The target was a carboxypeptidase family protein from Methylococcaceae, or possibly one domain of it. The binder, an antibody Fv, sat on a site made of a charged helix, a neighboring loop and hydrophobic strand residues.

Target sequence: MKKLRYTLILPCFLFSLYAFADEYPLNPQTQGDVTFVSGGIGEDERNAMKTIKGDYNLNLLFAAKGSGEFAADLNVRIADAKGNVLVETVTDGPYLFARLKPGNYIVTAEKDGKVMRQKARIGNNRATSLSFYWPQE

Starting Fv: VH: QVQLKESGPGLVQPSQTLSLTCTVSGFSLTSSEVNWVRQATGRGLEWMGGVGSGGSIDYNSALKSRLTITRDTSKSQVFLKMHSLQSEDTATYYCARQYNGPYKLSQWFDAWGQGTTVTVSS VL: DIQMTQSPASLSASLGETVTIECRASEDVGIELAWYQQKPGKSPQLLIYNTDRLETGVPSRFSGSGSGTQYSLKINSLQSEDVASYFCQHKDEDTSTFGGGTKLELK

The predicted pose of the binder on its target:
């Protein structure tokens, strides 16, 4: 039978766990009652984001208009209809996922002085997806 | 260099299960998405579903209840199984690749198989 | 699910003419729109990706444009080898939808 130094137990356990699982640790965060995560730079991190996407009901994508190059390091704010800021963060990749209570929200994204704003309606069933395309010029 | 080839039965009977194989070469299934698309004679293209580079699977909601997509990365194969065939399922079935670039949106099919024709008739 | 409506369904044009094929999405699809050419008896081939980017080897007489819900494929100076069916496609991380297609024929 195999101990930790036995290749069968260790490689199967470590390789299966290591090769199967989240090779990229995502960094979910919480501000108040809102849980959110940003990431998606590189194939492994993007696959990890897709794996957890079902836990969230707001999905944001940030990319360059035209080329489609992924954007990161954006200042993002999510406010409720009363203007209370629920999330304020800097994105770690082209995606940001958040779990919000049903309601109406305003998402504001800023990079290099350019500000974009979109409304988001969060319901009880389907997630809401918003894309922000930054002009290259 | 990138190639995809569909294989499977050409003639099946109604209510039977269709099983198709997409064999790929020139790329790894762990670095690309593979999608199934069908085309009935004289009609347009219908996306059926796909398997991502990480192994996640997405289906056309209209087909999801009778469709299963799986893969074997070590054999470079993607499989499509569709139950409860009807005459309306007569079509050419394609598999197509989406390369997943790490730094930009890459939401298109850049390589297609030659297609395999499946006829559903009693 | 996003719906893609393509027009016209069929088109006849003479050599040397400029033709335009339209694709309308049921909602804003951003840049995530591609065009495919399918010659008779052949598999589809990628023509344009990300709305207006030509795939390698595609002649410059092809161009794409659009934003929001309205997109176009334009063929300048029509050649005989352009006889084909053309399909627009939207795809995101989750799903894909093709337009109904446009069959292009010579007069």
């Amino acid at each position: 039978m195999k101990k930790l130094r036995y290749t069968l137990i260790l490689p199967c356990f470590l390789f299966s766990l290591y090769a199967f699982a989240d090779e990229y640790p995502l960094n979910p965060q919480t501000q108040g009652d809102v849980t959110f995560v940003s990431g998606g730079i590189g194939e492994d991190e993007r696959n990890a984001m897709k794996t957890i996407k079902g836990d969230y009901n707001l999905n944001l994508l940030f990319a360059a208009k035209g080329s489609g190059e992924f954007a990161a390091d954006l200042n993002v704010r999510i406010a409720d209809a009363k203007g209370n800021v629920l999330v304020e963060t800097v994105t770690d990749g082209p995606y940001l996922f958040a779990r919000l209570k049903p309601g109406n929200y305003i998402v504001t994204a800023e990079k290099d002085g350019k500000v974009m704003r979109q409304k988001a309606r969060i319901g009880n069933n389907r997630a809401t997806s918003l894309s922000f395309y930054w002009p290259q010029e | 260099q990138v190639q995809l080839k569909e294989s499977g039965p050409g003639l099946v009977q109604p209510s039977q299960t269709l099983s198709l194989t997409c064999t790929v070469s020139g790329f790894s299934l762990t670095s690309s998405e593979v999608n199934w698309v069908r085309q009935a004679t004289g009609r347009g293209l219908e996306w059926m579903g796909g398997v991502g580079s990480g192994g996640s699977i997405d289906y056309n909601s209209a087909l999801k209840s009778r469709l299963t997509i799986t893969r074997d990365t070590s054999k470079s194969q993607v499989f499509l199984k569709m139950h409860s065939l009807q005459s309306e399922d007569t079509a050419t079935y394609y598999c197509a690749r989406q390369y997943n670039g790490p730094y930009k949106l890459s939401q298109w099919f850049d390589a297609w198989g030659q297609g395999t024709t499946v006829t559903v008739s009693s | 699910d996003i719906q893609m409506t393509q027009s016209p369904a069929s088109l006849s044009a003479s050599l040397g003419e400029t033709v335009t094929i339209e694709c309308r999405a049921s909602e804003d699809v951003g840049i995530e729109l591609a065009w495919y050419q399918q010659k008779p008896g052949k598999s589809p081939q990628l023509l344009i990706y990300n709305t207006d980017r030509l795939e390698t080897g595609v002649p410059s007489r092809f161009s794409g444009s659009g934003s929001g819900t309205q997109y176009s494929l334009k063929i300048n100076s029509l050649q005989s080898e352009d006889v084909a069916s053309y399909f627009c496609q939207h795809k995101d991380e989750d799903t894909s939808t093709f337009g109904g297609g446009t069959k292009l024929e010579l007069k």

All structures were computed, and changes were judged by a model's score for the interface, with nothing measured. H: and L: mark the antibody's heavy and light chains, each numbered sequentially; unprefixed residues belong to the target.

At the start, CDR-H3 ran along the target loop, pairing backbones with Gly68 and Phe70. CDR-H2 met the helix at Asn47 and Lys50, while the light chain reached Lys53, Gly66, Tyr95 and Tyr133.

## Round 1: CDR-H1, H3 and L2

H:Ser32→Ile + H:Leu105→Trp + L:Asn50→Tyr was far inferior to the starting design by the score. The model could not place the variant reliably. H:Leu105 had nestled against Leu61, Ala63, Gly68 and Phe70, and L:Asn50 had hydrogen-bonded to the Ser67 backbone, while H:Ser32 had no consistent partner. Large rings may have crowded the loop, but no single change could be blamed.

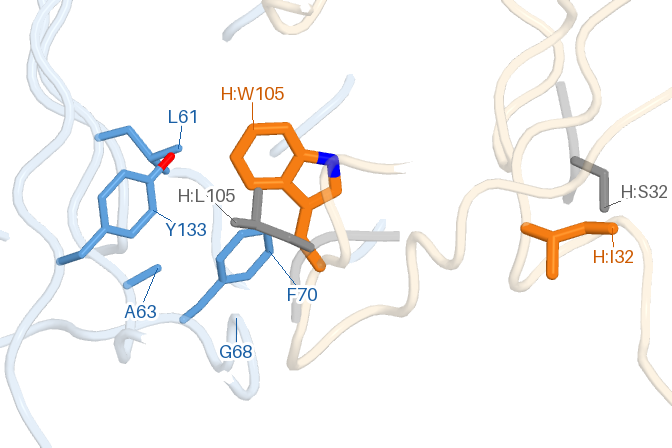
H:Leu105→Trp and H:Ser32→Ile with Leu61, Ala63, Phe70 and Tyr133; old side chains are gray, new ones orange and target residues blue. Each close-up shows one of several predicted models, with close polar atoms joined by dashes; the description keeps to bonds found in a majority of the models.

## Round 2: CDR-H3 and L2

By the score, H:Tyr103→Gly + H:Leu105→Val + L:Arg53→Lys was greatly inferior, and its binding mode was uncertain. H:Tyr103 had touched Ile41 and paired backbones with Phe70, and L:Arg53 had rested on Gly66. Glycine may have loosened the paired segment, and valine, shorter than leucine, may have underfilled the hydrophobic patch.

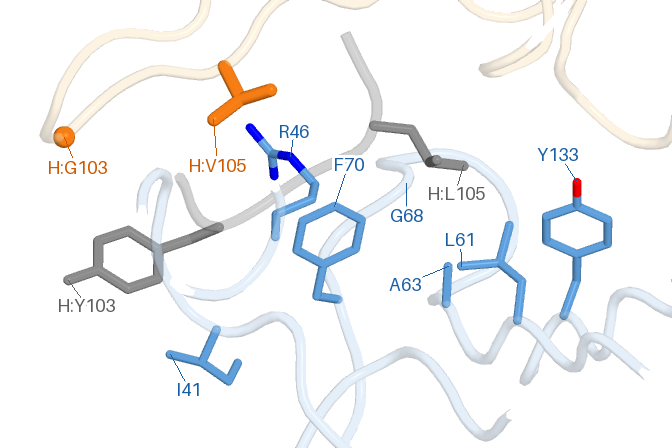
H:Leu105→Val and H:Tyr103→Gly, overlaid on the earlier pose, with Ile41, Leu61, Ala63 and Phe70.

## Round 3: CDR-H2 and H3

H:Ser53→Tyr + H:Ser56→Pro + H:Leu105→Gly scored as far inferior, with no dependable docking. H:Ser53 had hydrogen-bonded to Asn47, and H:Ser56 had lain against Lys50. Tyrosine added bulk beside the helix, proline restricted the backbone, and glycine removed the hydrophobic side chain altogether. Any of these might have been costly.

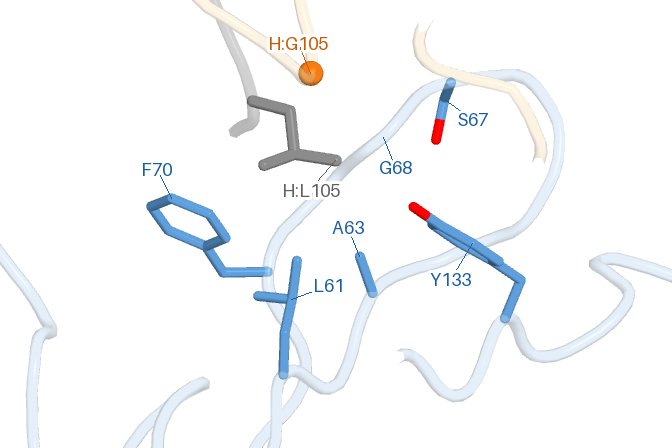
H:Leu105→Gly, superimposed on the earlier pose, with Leu61, Ala63, Phe70 and Tyr133.

## Round 4: the three heavy-chain loops

The combination H:Ser32→Asn + H:Gly54→His + H:Lys104→Gly proved markedly inferior by the score, and the model settled on no trustworthy arrangement. H:Gly54 had only grazed Asn47, whereas H:Lys104 had leaned on Glu69. Glycine at H:104 removed a positive charge near that acid and possibly made the backbone-paired stretch too flexible.

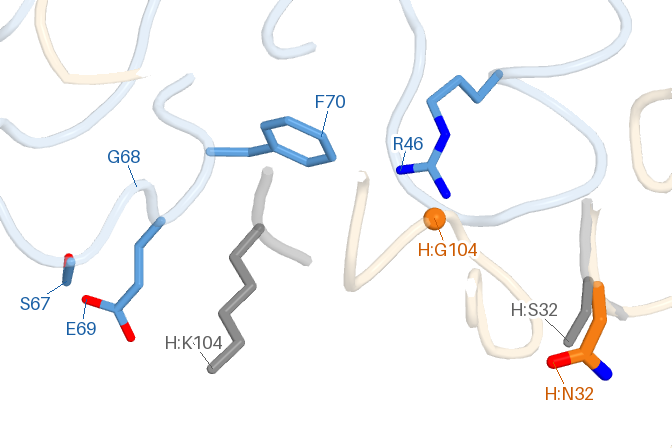
H:Lys104→Gly and H:Ser32→Asn, placed on the earlier pose, with Arg46 and Ser67 through Phe70.

## Round 5: H:101

H:Gly101→Ser was superior by the score and became the current lead. Serine kept the backbone hydrogen bond to Arg46, while H:Pro102 lost its backbone bond to Gly42 and H:Tyr103 left Ile41. These contacts did not explain the gain. One possibility is that replacing glycine limited the loop's freedom in a useful way.

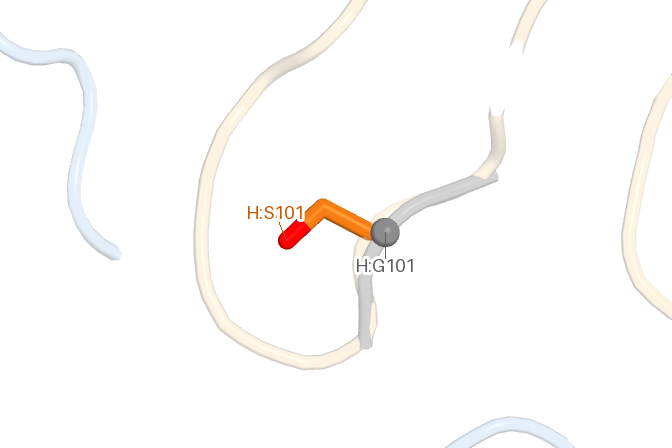
H:Gly101→Ser, with no target residue near enough to be drawn.

## Round 6: H:100, H:105 and L:93

Against the current lead, H:Asn100→Asp + H:Leu105→Ile + L:Glu93→Asp was far inferior by the score. H:Asp100 turned a glancing contact with Glu43 and Arg46 into a salt bridge with Arg46. H:Ile105 kept Leu61, Ala63 and the Gly68 backbone bond, but traded packing on Gly68 and Phe70 for Tyr133. L:Asp93 exchanged hydrogen bonds to Lys50 and Tyr95 for a salt bridge with Lys53, and H:Ser56 left Lys50. New salt bridges thus did not guarantee better predicted binding.

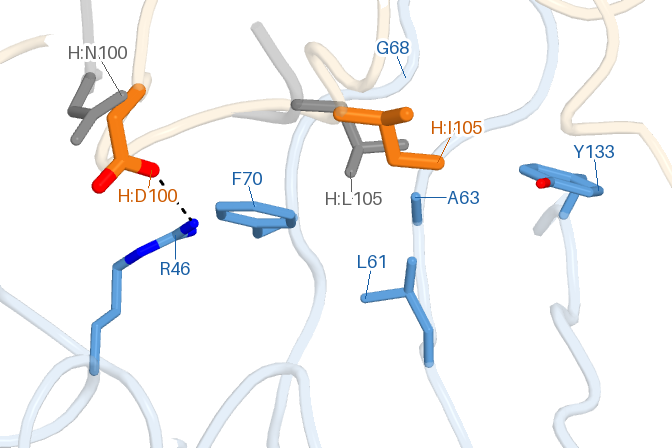
H:Leu105→Ile and H:Asn100→Asp with Arg46, Leu61, Ala63, Phe70 and Tyr133.

## Round 7: H:105, H:107 and L:93

H:Leu105→Ile + H:Gln107→Trp + L:Glu93→Asp scored as superior, and all three changes entered the current lead. H:Gln107 had merely brushed Arg46; tryptophan lay against Leu61. H:Ile105 gave up Leu61, retained Ala63, Gly68 and Phe70, and added Tyr133. L:Asp93 kept the backbone bond to Lys50 but lost Tyr95, while L:Glu32 gained hydrogen bonds to Ser131 and Tyr133.

Round 6 shared two of these changes, so the difference lay in adding H:Trp107, keeping H:Asn100, or both. Tryptophan and isoleucine plausibly covered the hydrophobic strands more fully together.

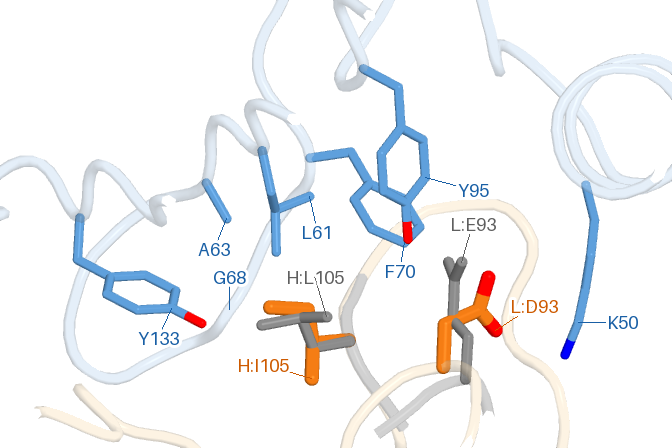
H:Leu105→Ile and L:Glu93→Asp with Lys50, Ala63, Phe70, Tyr95 and Tyr133.

## Round 8: H:101 and H:107

The score rated H:Ser101→Gly + H:Trp107→Leu far inferior, and the complex could not be modelled with confidence. The pair restored the glycine at the position bonded to Arg46, already the weaker option in round 5, and shrank the side chain covering Leu61. Added flexibility and reduced packing may both have contributed.

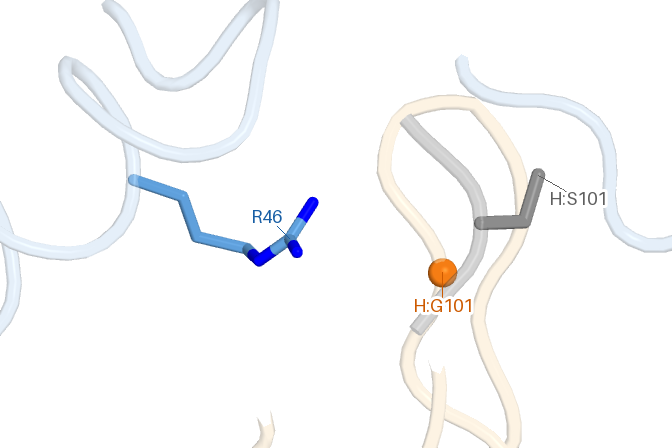
H:Ser101→Gly with Arg46.

## Round 9: H:31 and H:54

H:Ser31→Arg + H:Gly54→Ser was inferior by the score. H:Ser31 had skimmed Glu43, but arginine found no stable partner despite its complementary charge. H:Ser54 pressed on Asn47 more closely than glycine had. The contacts offered no clear cause, although the CDR-H2 turn may prefer glycine's backbone freedom.

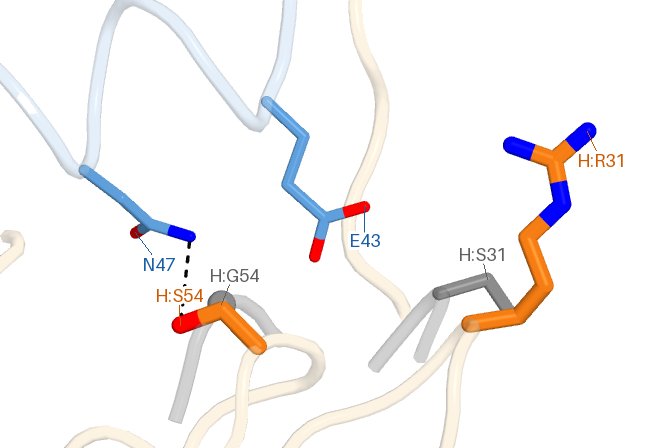
H:Gly54→Ser and H:Ser31→Arg with Glu43 and Asn47.

## Round 10: H:53 and H:104

With H:Ser53→Leu + H:Lys104→Thr, the design was far inferior by the score. H:Ser53 had been hydrogen-bonding to Glu43, which a leucine side chain cannot do; H:Leu53 rested on Asn47 instead. H:Thr104 touched Gly68 and Glu69 but lacked lysine's charge. L:Arg53 also left Gly66, and L:Asp94 lost a salt bridge to Lys50. Nonpolar contact seemed a poor substitute for polar pairing here.

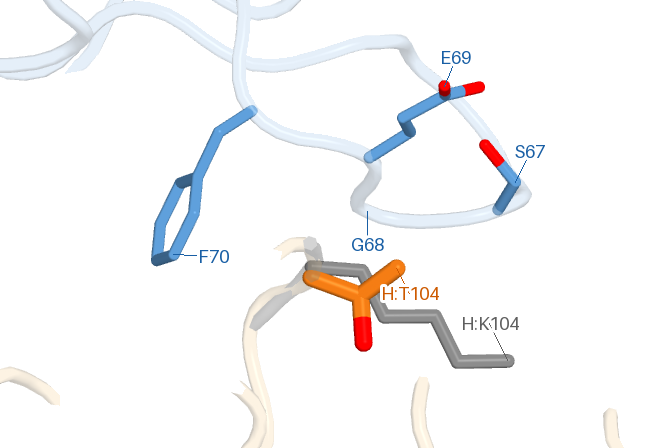
H:Lys104→Thr with Ser67, Gly68, Glu69 and Phe70.

## Round 11: H:103

On its own, H:Tyr103→Lys scored as inferior. The backbone bond to Phe70 survived, and L:Asp93 gained contact with Tyr95, so the contacts did not account for the decline. The aromatic ring may have helped to shape CDR-H3.

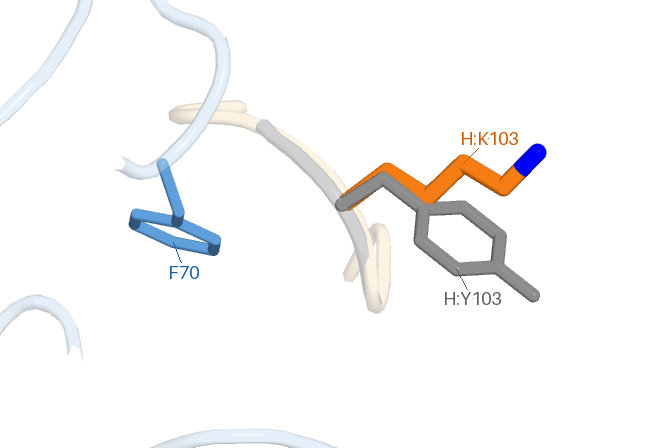
H:Tyr103→Lys with Phe70.

## Round 12: H:54

H:Gly54→Phe was inferior to the current lead by the score. Where glycine had scarcely reached Asn47, the ring spread over Glu43, Asp44 and Asn47, while H:Ile105 lost Ala63. Covering polar, acidic residues with a hydrophobic group probably earned little, and the turn again lost its glycine.

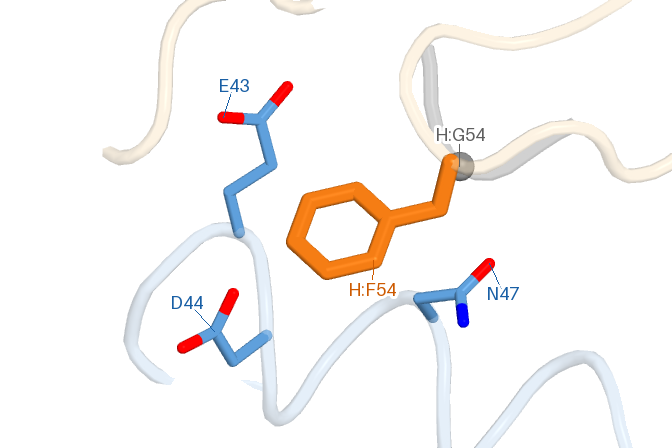
H:Gly54→Phe with Glu43, Asp44 and Asn47.

## Round 13: H:101 and H:106

H:Ser101→Glu + H:Ser106→Thr came out superior by the score and was carried forward as the current lead. H:Glu101 kept the backbone bond to Arg46 without forming a salt bridge, and H:106 had no regular target contact before or after. Elsewhere, H:Asn100 settled against Glu43, L:Asp93 gained Tyr95 packing and a Lys53 salt bridge, and H:Ile105 lost Ala63. The benefit was probably indirect, perhaps through loop shape, and could not be assigned to either change.

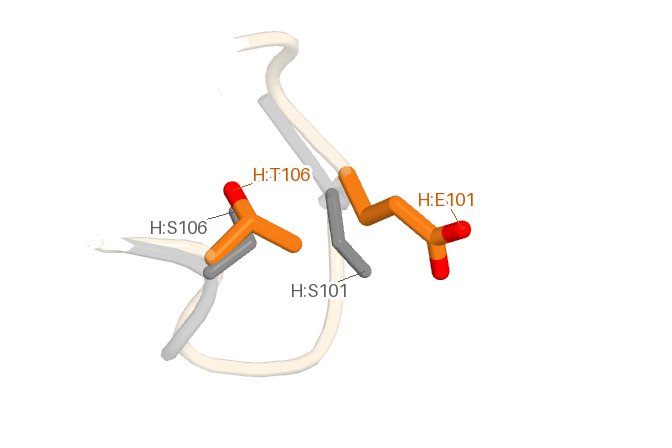
H:Ser101→Glu and H:Ser106→Thr, with no target residue close enough to appear.

## Round 14: CDR-H2, L1 and L2

By the score, H:Ser56→Asn + L:Ile31→Val + L:Arg53→Lys was inferior. H:Asn56 only skirted Asn47, Lys50 and Thr51, where serine had sat against Lys50. L:Val31 kept Tyr133 but no longer reached Lys65. L:Lys53 lost arginine's salt bridge to Glu137 and most of its contact with Gly66.

The H:Asp58 salt bridge to Lys50 also disappeared, as did H:Ile105 packing on Tyr133 and L:Asp93 packing on Tyr95. New contacts from H:Trp107 to Phe70 and L:Asp93 to Lys50 apparently did not compensate.

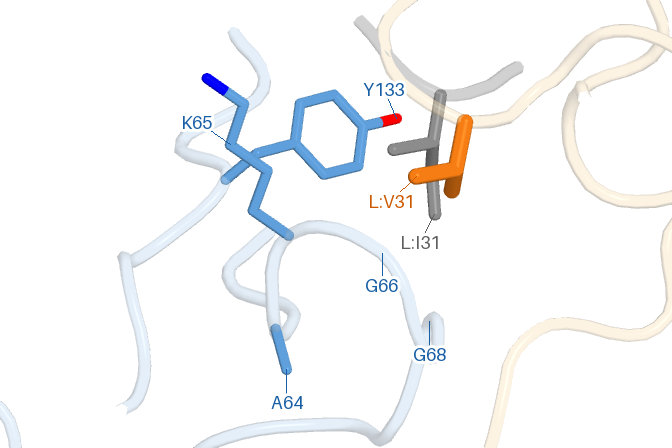
L:Ile31→Val with Ala64, Lys65, Gly66 and Tyr133.

## Round 15: H:103 and L:32

H:Tyr103→Asp + L:Glu32→Leu was rated inferior by the score. H:Asp103 kept the Phe70 backbone bond but brought a negative charge close to Glu69. L:Leu32 lost glutamate's hydrogen bonds to Ser131 and Tyr133 and hardly met the latter. H:Trp107 gained Phe70, but H:Asn100 left Glu43 and H:Ile105 left Tyr133. Charge repulsion and lost hydrogen bonds were both plausible causes.

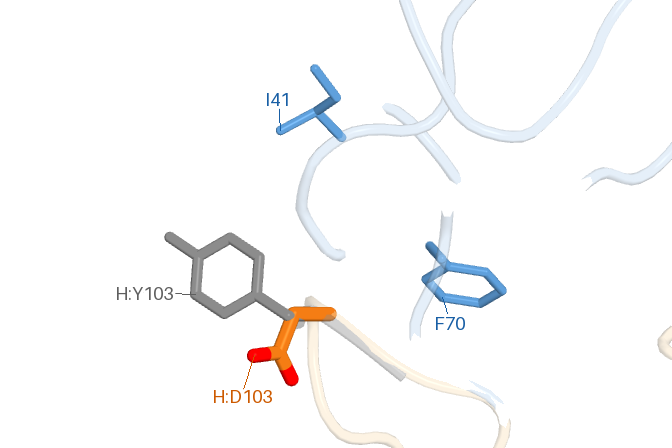
H:Tyr103→Asp with Ile41 and Phe70.

## The resulting design

The best design came from round 13 and carried H:Gly101→Glu + H:Leu105→Ile + H:Ser106→Thr + H:Gln107→Trp + L:Glu93→Asp. It was far superior to the start by the score, with a confidently predicted interface.

Final Fv: VH: QVQLKESGPGLVQPSQTLSLTCTVSGFSLTSSEVNWVRQATGRGLEWMGGVGSGGSIDYNSALKSRLTITRDTSKSQVFLKMHSLQSEDTATYYCARQYNEPYKITWWFDAWGQGTTVTVSS VL: DIQMTQSPASLSASLGETVTIECRASEDVGIELAWYQQKPGKSPQLLIYNTDRLETGVPSRFSGSGSGTQYSLKINSLQSEDVASYFCQHKDDDTSTFGGGTKLELK

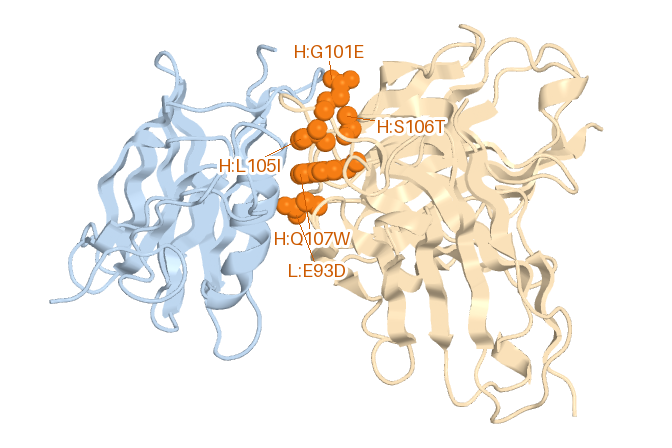
The whole final complex, with the target pale blue, the binder pale orange and side chains differing from the start as orange spheres.

## What the target wants

The predictions favored a CDR-H3 whose backbone bonded to Arg46, Gly68 and Phe70. They preferred tyrosine at H:103, lysine at H:104 beside Glu69, and serine or glutamate over glycine at H:101. The hydrophobic patch was best served by a medium-sized aliphatic residue at H:105, against Phe70 and Tyr133, together with tryptophan at H:107 over Leu61.

Along the helix, the model favored small polar residues at H:53, H:56 and H:100, glycine at H:54, and aspartates at H:58, L:93 and L:94 facing Lys50 and Lys53. The remaining light-chain contacts suited isoleucine at L:31 against Lys65 and Tyr133, glutamate at L:32 bonding to Ser131 and Tyr133, asparagine at L:50 bonding to the loop backbone, and arginine at L:53 reaching Glu137.

The predictions argued against glycine at H:103 through H:105, bulky side chains at H:53 or H:54, an acid near Glu69, and hydrophobic replacements for hydrogen-bonding residues. Most of these preferences came from combined changes; only those at H:54, H:101 and H:103 had support from a change made alone.